# Substitutions in a minibinder against a YbjN domain-containing protein

The surface covered by the binder lay near the N-terminus of its target, a YbjN domain-containing protein from Actinomycetota. It comprised a proline-rich loop, a helix bearing both aliphatic and charged side chains, and a neighbouring strand. All structures and binding changes below were computed rather than measured, and reflect a model's assessment of each interface.

Target sequence: MTDPTALPDFPPPTDEHPLRGRVLDVLIDEGYRPDIDGDGDVAVKVQGQQLYLRCTEGAVTILRVFGQWRLDEDVAGDELARLRACNSVTGRLSVAKTTLGGDILVASAEHVVTTDTGLKSIVGTSLELVLTAVNLWHEALAQITGQPASQSDGQSDGDQSDAGGDRG

Starting binder, 83 residues: MIKVYLDEDDKGFNILIIEYPDGRKYVFRFLSGEVDYNPETGDLEYDNAKYPYYYYEDEDGELRVVYLVEVEELKKFLKSLKQ

Modelled complex:
């Protein structure tokens, strides 16, 4: 039954994503320029690295912050050395982990979140943790192989320990 | 009357605003791309713009909903306002 005097309203979507909207708000407030990729993940560049924030809502709501790097022949070590580097980093860090899928390195930080969770303290820190994890992975690989550290995307290990100082 | 217009927010994002006579207001922020709106036809034109997300203020001025909208859904709604 429609009321002929009622003003049209934007129909509610059948598939609400409130966590994704909250993540976008935090990123924009912090000065990032996020977008949504083809998989529906929030995509953002941090220090020249393409990172993603995946919002999975269900019985348990998960925020997964991650990055992926294709490893070429310039990155030393066989599969075992690369896996040992993953284990070393994952064992050293809280919240963040590294895994290897073929020649793709994945660094991720995952959180169980609720509507009450303060995302401002989580989003930026998790982006930095992912970048820290990939840097530590390269350092661990260099130690394991005896080769100089390599960067998959040009990021320097020099005195750049503060991710906030190098990029907006 | 329902008012629809484009603006730019303080962070430099294109926004589309829908204002209702009763005071309700929807704000659709486009994450990227270029958008234009023709108020005479209701046509929303866009280049590389995808997935605006929006919120609205309720009667008390509180933000109630934050979610993503397919650009094509918003486009269809804007056309429907001109019927």
């Amino acid at each position: 039954m429609t009321d002929p005097t009622a003003l049209p309203d934007f129909p509610p979507p059948t598939d609400e994503h409130p966590l994704r909207g909250r993540v976008l708000d935090v990123l924009i407030d912090e000065g990032y320029r996020p977008d949504i990729d083809g998989d529906g993940d929030v995509a953002v560049k941090v220090q020249g690295q393409q990172l993603y924030l995946r919002c999975t809502e269900g019985a348990v709501t998960i925020l997964r912050v991650f990055g992926q790097w294709r490893l070429d022949e310039d990155v030393a070590g066989d599969e075992l050395a690369r896996l040992r580097a993953c284990n070393s980093v994952t064992g050293r860090l809280s919240v963040a982990k590294t895994t290897l899928g073929g020649d793709i390195l994945v660094a991720s930080a995952e959180h169980v979140v609720t509507t009450d969770t303060g995302l401002k303290s989580i989003v930026g820190t998790s982006l930095e943790l992912v970048l820290t994890a990939v840097n530590l992975w390269h350092e661990a690989l260099a130690q394991i192989t005896g080769q100089p550290a390599s960067q998959s995307d040009g990021q320097s290990d020099g005195d750049q320990s503060d991710a906030g100082g190098d990029r907006g | 009357m329902i008012k629809v217009y484009l603006d730019e927010d303080d962070k430099g994002f294109n926004i589309l605003i829908i204002e209702y006579p009763d005071g309700r207001k929807y704000v659709f922020r486009f994450l990227s791309g270029e958008v234009d709106y023709n108020p005479e036809t209701g046509d929303l034109e866009y280049d590389n713009a995808k997935y605006p997300y929006y919120y609205y203020e309720d009667e008390d001025g509180e933000l109630r909903v934050v979610y993503l909208v397919e650009v094509e859904e918003l486009k269809k709604f804007l056309k429907s306002l001109k019927q």

In the starting model, the binder's Tyr20, Tyr26, Phe28, Tyr54 and Phe77 gathered around the target loop from Leu7 to Phe10. The binder's Arg29 and Tyr53 met Asp25 on the target helix, while its Leu31, Tyr51 and Leu68 converged on Ile36 of the target strand. Each mutant was made from, and compared with, the working design, meaning the best-ranked sequence up to that point.

## L31V and S32H

Following L31V and S32H, the complex was predicted to be far less stable. In a binder loop, Leu31 had rested against target Leu24, Asp35 and Ile36, and Ser32 had hydrogen-bonded to that aspartate. The mutant could not be placed reliably. The shorter valine may have failed to span the patch, although its effect was not separated from that of histidine.

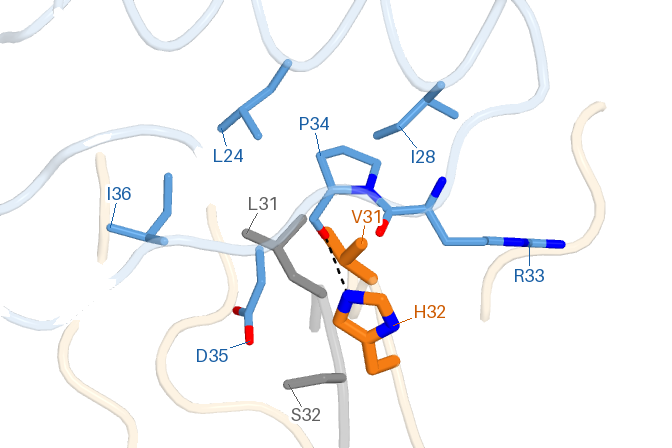
L31V and S32H near target Leu24, Asp35 and Ile36, with old side chains in gray, new ones in orange and target residues in blue. Throughout, dashed lines are the polar contacts of just the one model drawn; a bond that most other predictions lack is treated as absent in the text.

## Y20V, P21F and F77D

In predicted binding, the Y20V, P21F and F77D mutant was severely impaired. Binder Tyr20 and Pro21 had contacted target Leu7, the tyrosine also hydrogen-bonding to the backbone of target Pro8. Phe77, on the binder helix, had covered target Pro8, Asp9 and Phe10. No dependable arrangement emerged, but aspartate would plausibly lose that cover and repel Asp9.

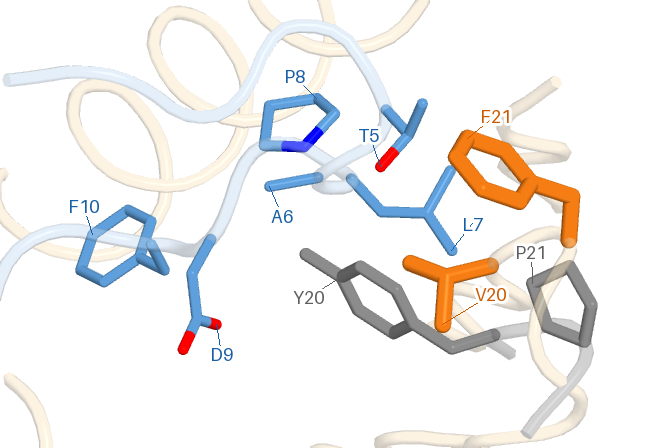
Y20V and P21F, laid onto the earlier design's pose, near target Leu7, Pro8 and Asp9.

## G12V and F77Y

After G12V and F77Y, the target was expected to be bound far more weakly than by the working design. Binder Gly12, in a strand, had only grazed target Arg33, whereas Phe77 had lain along the target loop. The mutant's placement was uncertain. Either crowding by valine or burial of the tyrosine hydroxyl could have been responsible.

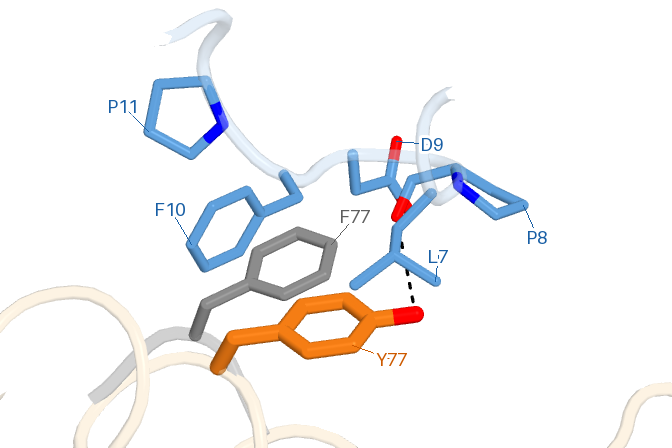
F77Y beside target Pro8, Asp9 and Phe10.

## L31V and L68Y

When L31V and L68Y were evaluated, the result was a looser predicted binder than the working design. Both binder leucines had touched target Ile36, with Leu68 also reaching target Arg20 from its strand. The new contacts could not be assigned. The loss was milder than when L31V accompanied S32H, suggesting that the partner substitution mattered.

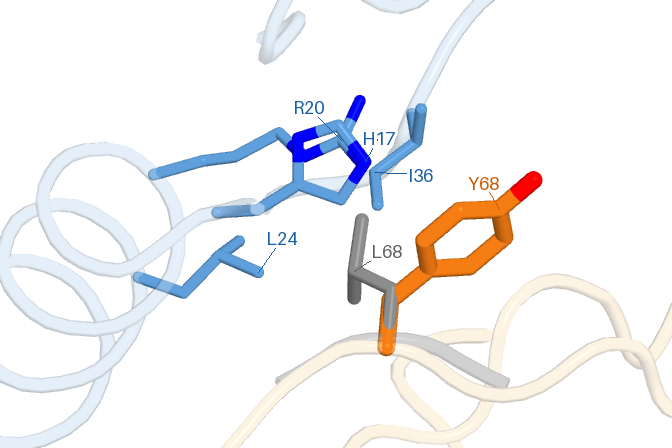
L68Y near target Arg20, Leu24 and Ile36.

## R24H and Y26L

With R24H and Y26L, the modelled complex was about equally stable, and the working design was retained. From one binder strand, Arg24 had formed a salt bridge and Tyr26 a hydrogen bond with target Asp9. His24 scarcely reached it, while Leu26 kept only the contact with target Phe10. Binder Arg29 also lost its salt bridge to target Asp25. These polar links therefore appeared dispensable here.

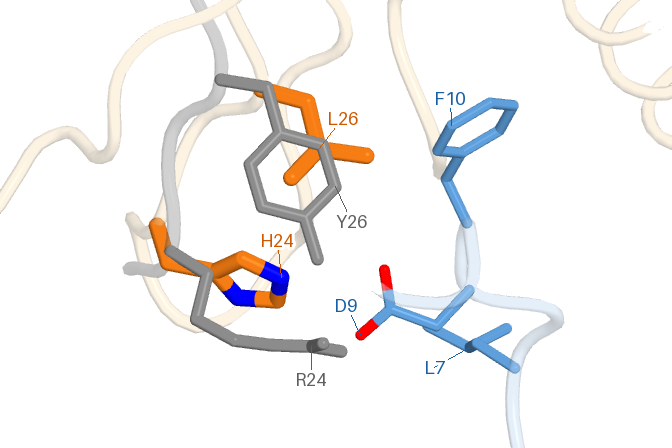
R24H and Y26L near target Leu7, Asp9 and Phe10.

## L68P, L74T and L81Y

Computed binding of the L68P, L74T and L81Y mutant was greatly impaired. Binder Leu68 had met target Arg20 and Ile36. On the binder helix, Leu74 had brushed target Phe10 and Leu81 had contacted target Pro8. No reliable binding mode was found. Proline lacks an amide hydrogen and may have distorted the strand, though the helix substitutions could also have contributed.

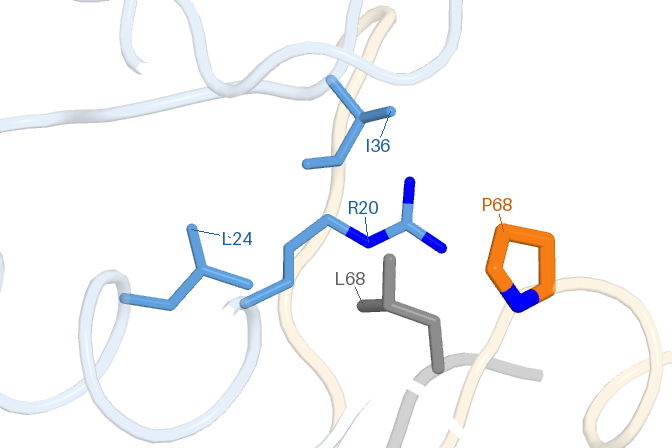
L68P, laid onto the earlier design's pose, near target Arg20, Leu24 and Ile36.

## F28Y, L31R and L68K

Following F28Y, L31R and L68K, the target was predicted to be bound much less well. Binder Phe28 had leaned on target Phe10, and the two leucines had flanked target Ile36. The mutant had no well-defined position. Charged side chains probably suited this nonpolar patch poorly, since burying them strips away their water.

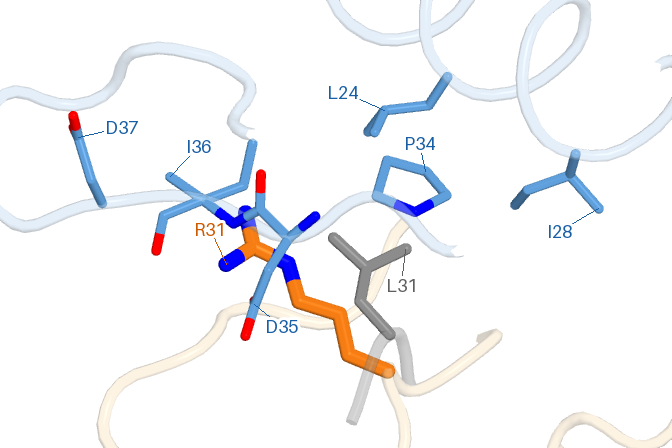
L31R, laid onto the earlier design's pose, near target Leu24, Asp35 and Ile36.

## F28W, L31K and F77H

Evaluation of F28W, L31K and F77H gave a far looser predicted binder. Binder Phe28 and Phe77 had shared target Phe10, while Leu31 had bridged the target's helix and strand. The substitutions altered size or polarity at both hydrophobic patches, and without a trustworthy model of the complex the loss could not be traced to either.

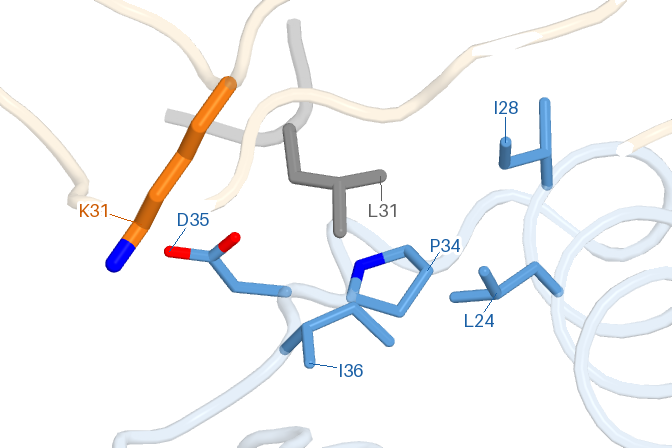
L31K near target Leu24, Ile28, Asp35 and Ile36.

## I2L and Y26M

After I2L and Y26M, the complex was computed to be about as stable as before, and neither substitution was kept. Binder Leu2 contacted target Pro8 as isoleucine had. Binder Met26 gave up the hydrogen bond to target Asp9 but stayed against Phe10, again suggesting that this bond contributed little.

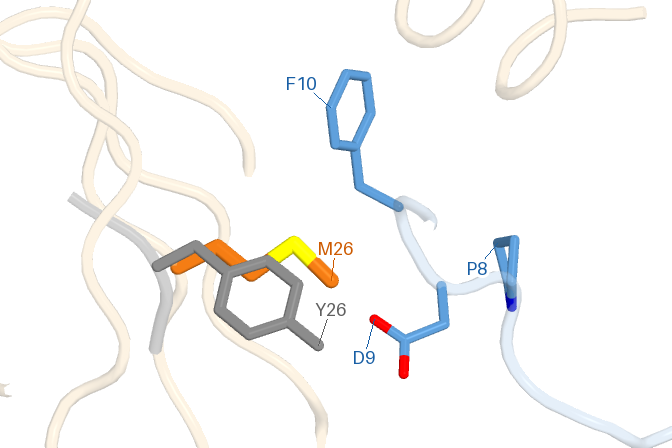
Y26M beside target Pro8, Asp9 and Phe10.

## Y26E and L68V

In predicted binding, the Y26E and L68V mutant was improved, and it became the working design. Binder Glu26 exchanged the tyrosine's contacts for a hydrogen bond to the backbone of target Phe10, despite lying near the like charge of Asp9. Binder Val68 still met target Arg20 and Ile36. Elsewhere, binder Asp22 reached target Leu7, and binder Arg24 hydrogen-bonded to the backbone of target Pro8. The backbone bonds or valine's preference for strands may have helped, but neither substitution was tested alone.

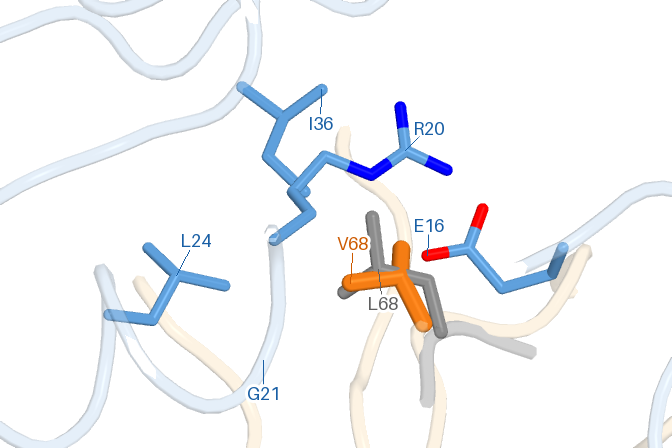
L68V near target Arg20, Leu24 and Ile36.

## V65K, V68I and E70K

With V65K, V68I and E70K, the target was expected to be held far more weakly than by the new working design. Binder Val65 had skimmed target Pro18, but neither lysine made a lasting contact. Binder Ile68 remained against target Arg20 and Ile36. The binder shifted, its Arg29 losing target Asp25 and its Tyr53 losing target Leu24 and Ile28. A poorer fit along the target helix was a plausible cause.

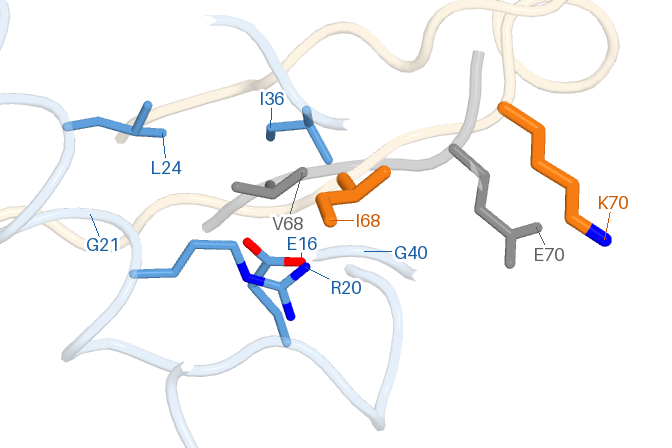
V68I and E70K near target Glu16, Arg20 and Ile36.

## Y20N, P21Y and V68Q

The combination of Y20N, P21Y and V68Q yielded a much looser predicted binder. Binder Tyr20 and Pro21 had rested on target Pro8 and Leu7, respectively, whereas Asn20 hardly reached Leu7 and Tyr21 found no consistent partner. Binder Gln68 hydrogen-bonded to target Arg20 but left Ile36, and the binder moved. The new polar bonds apparently did not compensate for the lost nonpolar contacts.

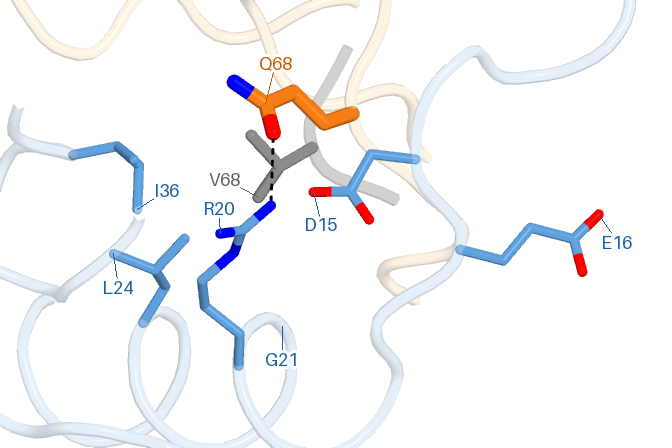
V68Q near target Glu16, Arg20 and Ile36.

## S32K, P52A and F77Y

Following S32K, P52A and F77Y, the predicted complex was far less stable. Binder Ser32 had bonded to target Asp35, and binder Phe77 had covered the target loop, while binder Pro52 had made no persistent contact. The mutant's orientation was unresolved. F77Y had now appeared in two large losses, although alanine might also have loosened the binder loop at position 52.

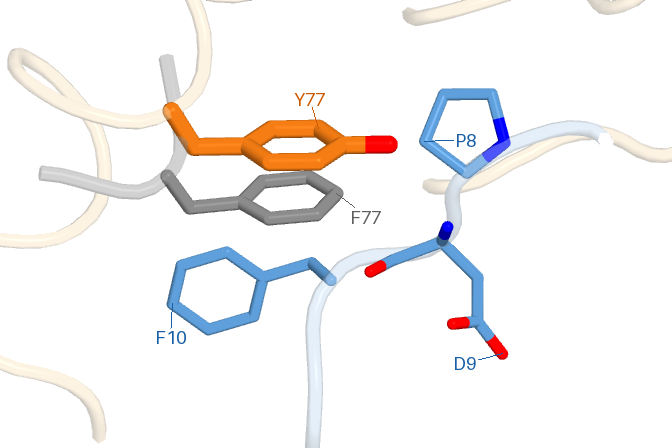
F77Y with target Pro8, Asp9 and Phe10.

## D22W, E26R and F77M

Modelled binding of the D22W, E26R and F77M mutant was impaired. Binder Trp22 touched target Pro8, where aspartate had touched Leu7. Binder Arg26 lay against target Leu7 and Phe10, bonding to the backbone of Pro8 instead of Phe10. Binder Met77 kept only Phe10 of the phenylalanine's target partners. Reduced cover of the loop may have outweighed the new contacts.

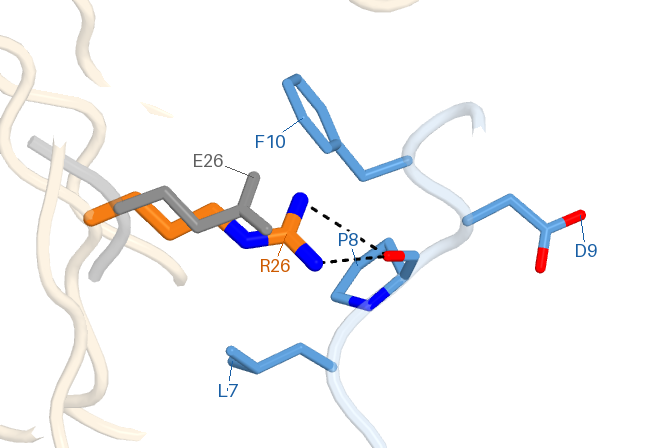
E26R beside target Leu7, Pro8, Asp9 and Phe10.

## E26N and L31Y

After E26N and L31Y, the target was predicted to be bound far less well. Binder Glu26 had bonded to the backbone of target Phe10, and binder Leu31 had fitted against target Leu24, Asp35 and Ile36. No convincing placement was obtained. Asparagine may have been too short for that bond, or tyrosine too bulky for the leucine's site.

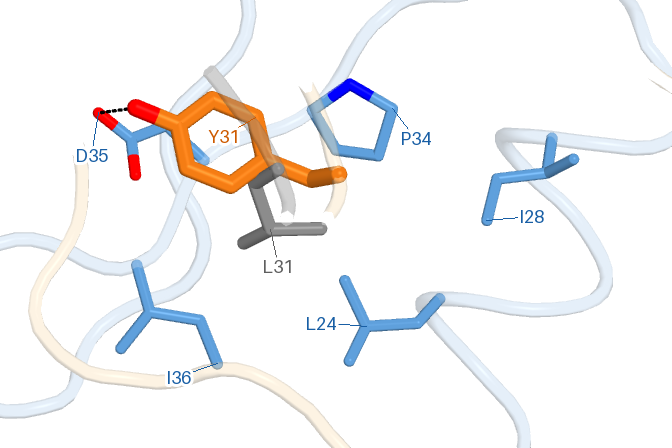
L31Y near target Leu24, Asp35 and Ile36.

## S32K, Y53I and Y67S

When S32K, Y53I and Y67S were evaluated, the result was a far tighter predicted binder, and all three were carried forward. Binder Lys32 lay against target Asp35 and replaced serine's hydrogen bond with a salt bridge. In the binder's strands, Ile53 kept target Leu24 but released Ile28, and Ser67 kept target Pro13 and Glu16 but released Pro12. Binder Tyr55 and Val65 gained packing against target Asp25 and Arg22, respectively.

The charge pair may have helped, and smaller side chains may have let the sheet settle against the target helix. No single substitution could be credited, particularly as S32K had also been present in a large loss.

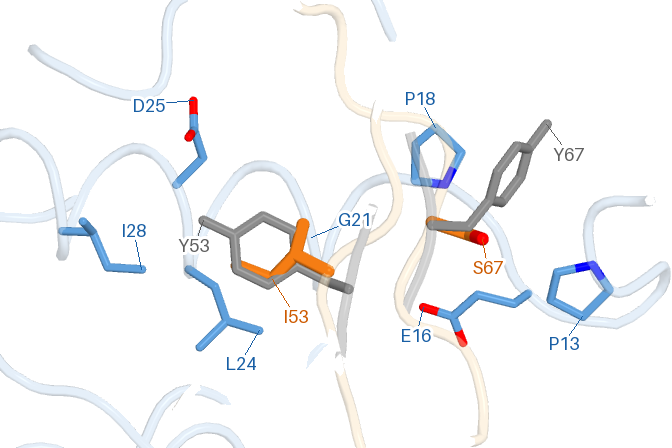
Y53I and Y67S near target Pro13, Glu16, Leu24 and Ile28.

## I2Y and Y55K

With I2Y and Y55K, the complex was computed to be far less stable than that of the updated working design. Binder Ile2 had no regular target partner at this stage, and Tyr2 only brushed target Pro8. Binder Tyr55 had both hydrogen-bonded to and lain against target Asp25, whereas Lys55 formed a salt bridge. Binder Leu31 and Val69 lost target Asp35 and Pro13, respectively. Charge pairing may have been a poor replacement for the ring's fit.

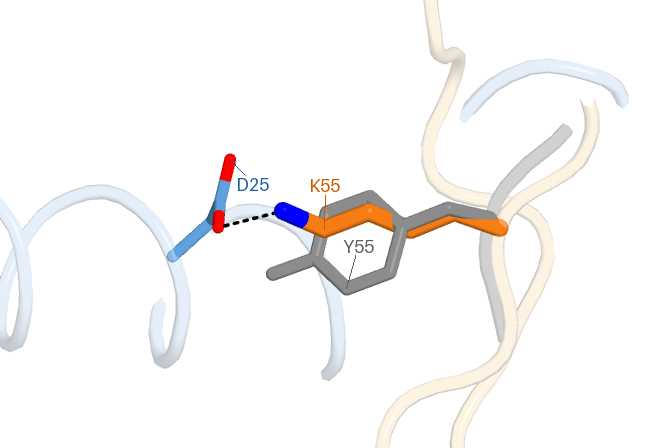
Y55K beside target Asp25.

## Y51K and I53K

In predicted binding, the Y51K and I53K mutant was severely impaired. Binder Tyr51 had covered target Ile36, and binder Ile53 had covered target Leu24. The mutant could not be positioned with any certainty, but lysines were probably poor partners for these aliphatic side chains, despite the acidic residues nearby.

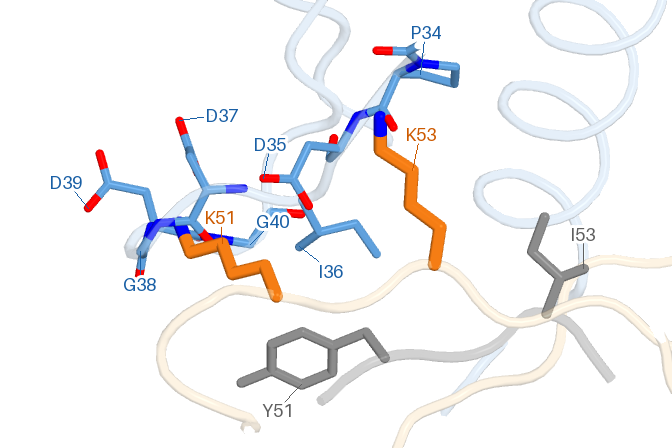
Y51K and I53K, laid onto the earlier design's pose, near target Asp35, Ile36 and Asp37.

## The final design and the target's preferences

The best design carried Y26E, S32K, Y53I, Y67S and L68V. Its predicted binding was far better than that of the starting binder, and its interface was modelled with confidence.

Final sequence: MIKVYLDEDDKGFNILIIEYPDGRKEVFRFLKGEVDYNPETGDLEYDNAKYPIYYYEDEDGELRVVSVVEVEELKKFLKSLKQ

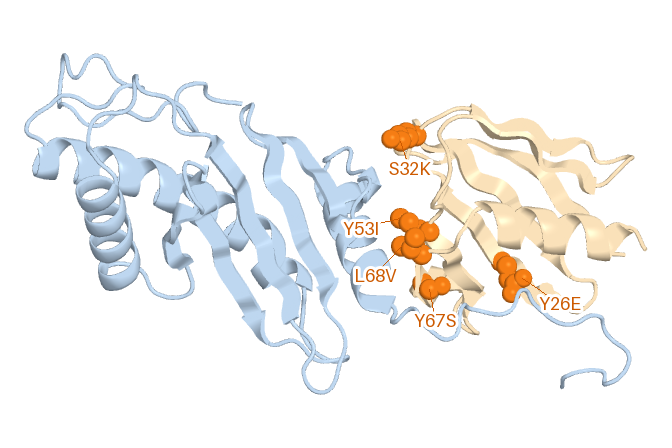
The whole final complex, with the target in pale blue, the binder in pale orange and side chains that differ from the start as orange spheres.

The predictions favored a binder that covered two hydrophobic patches. At the first, target Phe10 was surrounded by binder Phe28, Tyr54, Val69, Leu74 and Phe77. At the second, target Leu24 and Ile36 were covered by binder Leu31, Tyr51, Ile53 and Val68, with binder Phe13 on the adjacent target Ile28. Every mutant that replaced Leu31 or Phe77 ranked lower, even with similar side chains, although each also carried other substitutions. Leucine or valine was accommodated at binder position 68.

Around these patches, the favored design placed polar groups against specific partners: binder Lys32 with target Asp35, binder Arg29 and Tyr55 with target Asp25, and binder Glu26 with the backbone of target Phe10. Position 26 also tolerated leucine or methionine, and bonds to target Asp9 appeared optional. Binder positions 53 and 67 did not need aromatic rings, with isoleucine and serine present in the best design.

The predictions disfavored mutants that put charges on the hydrophobic patches, proline in the strand at position 68, or lysine in place of binder Val65 or Tyr55. Although the target was acidic, added positive charge was no general route to tighter predicted binding. The models favored keeping the nonpolar cover intact, with charged side chains at its edge where a partner lay within reach.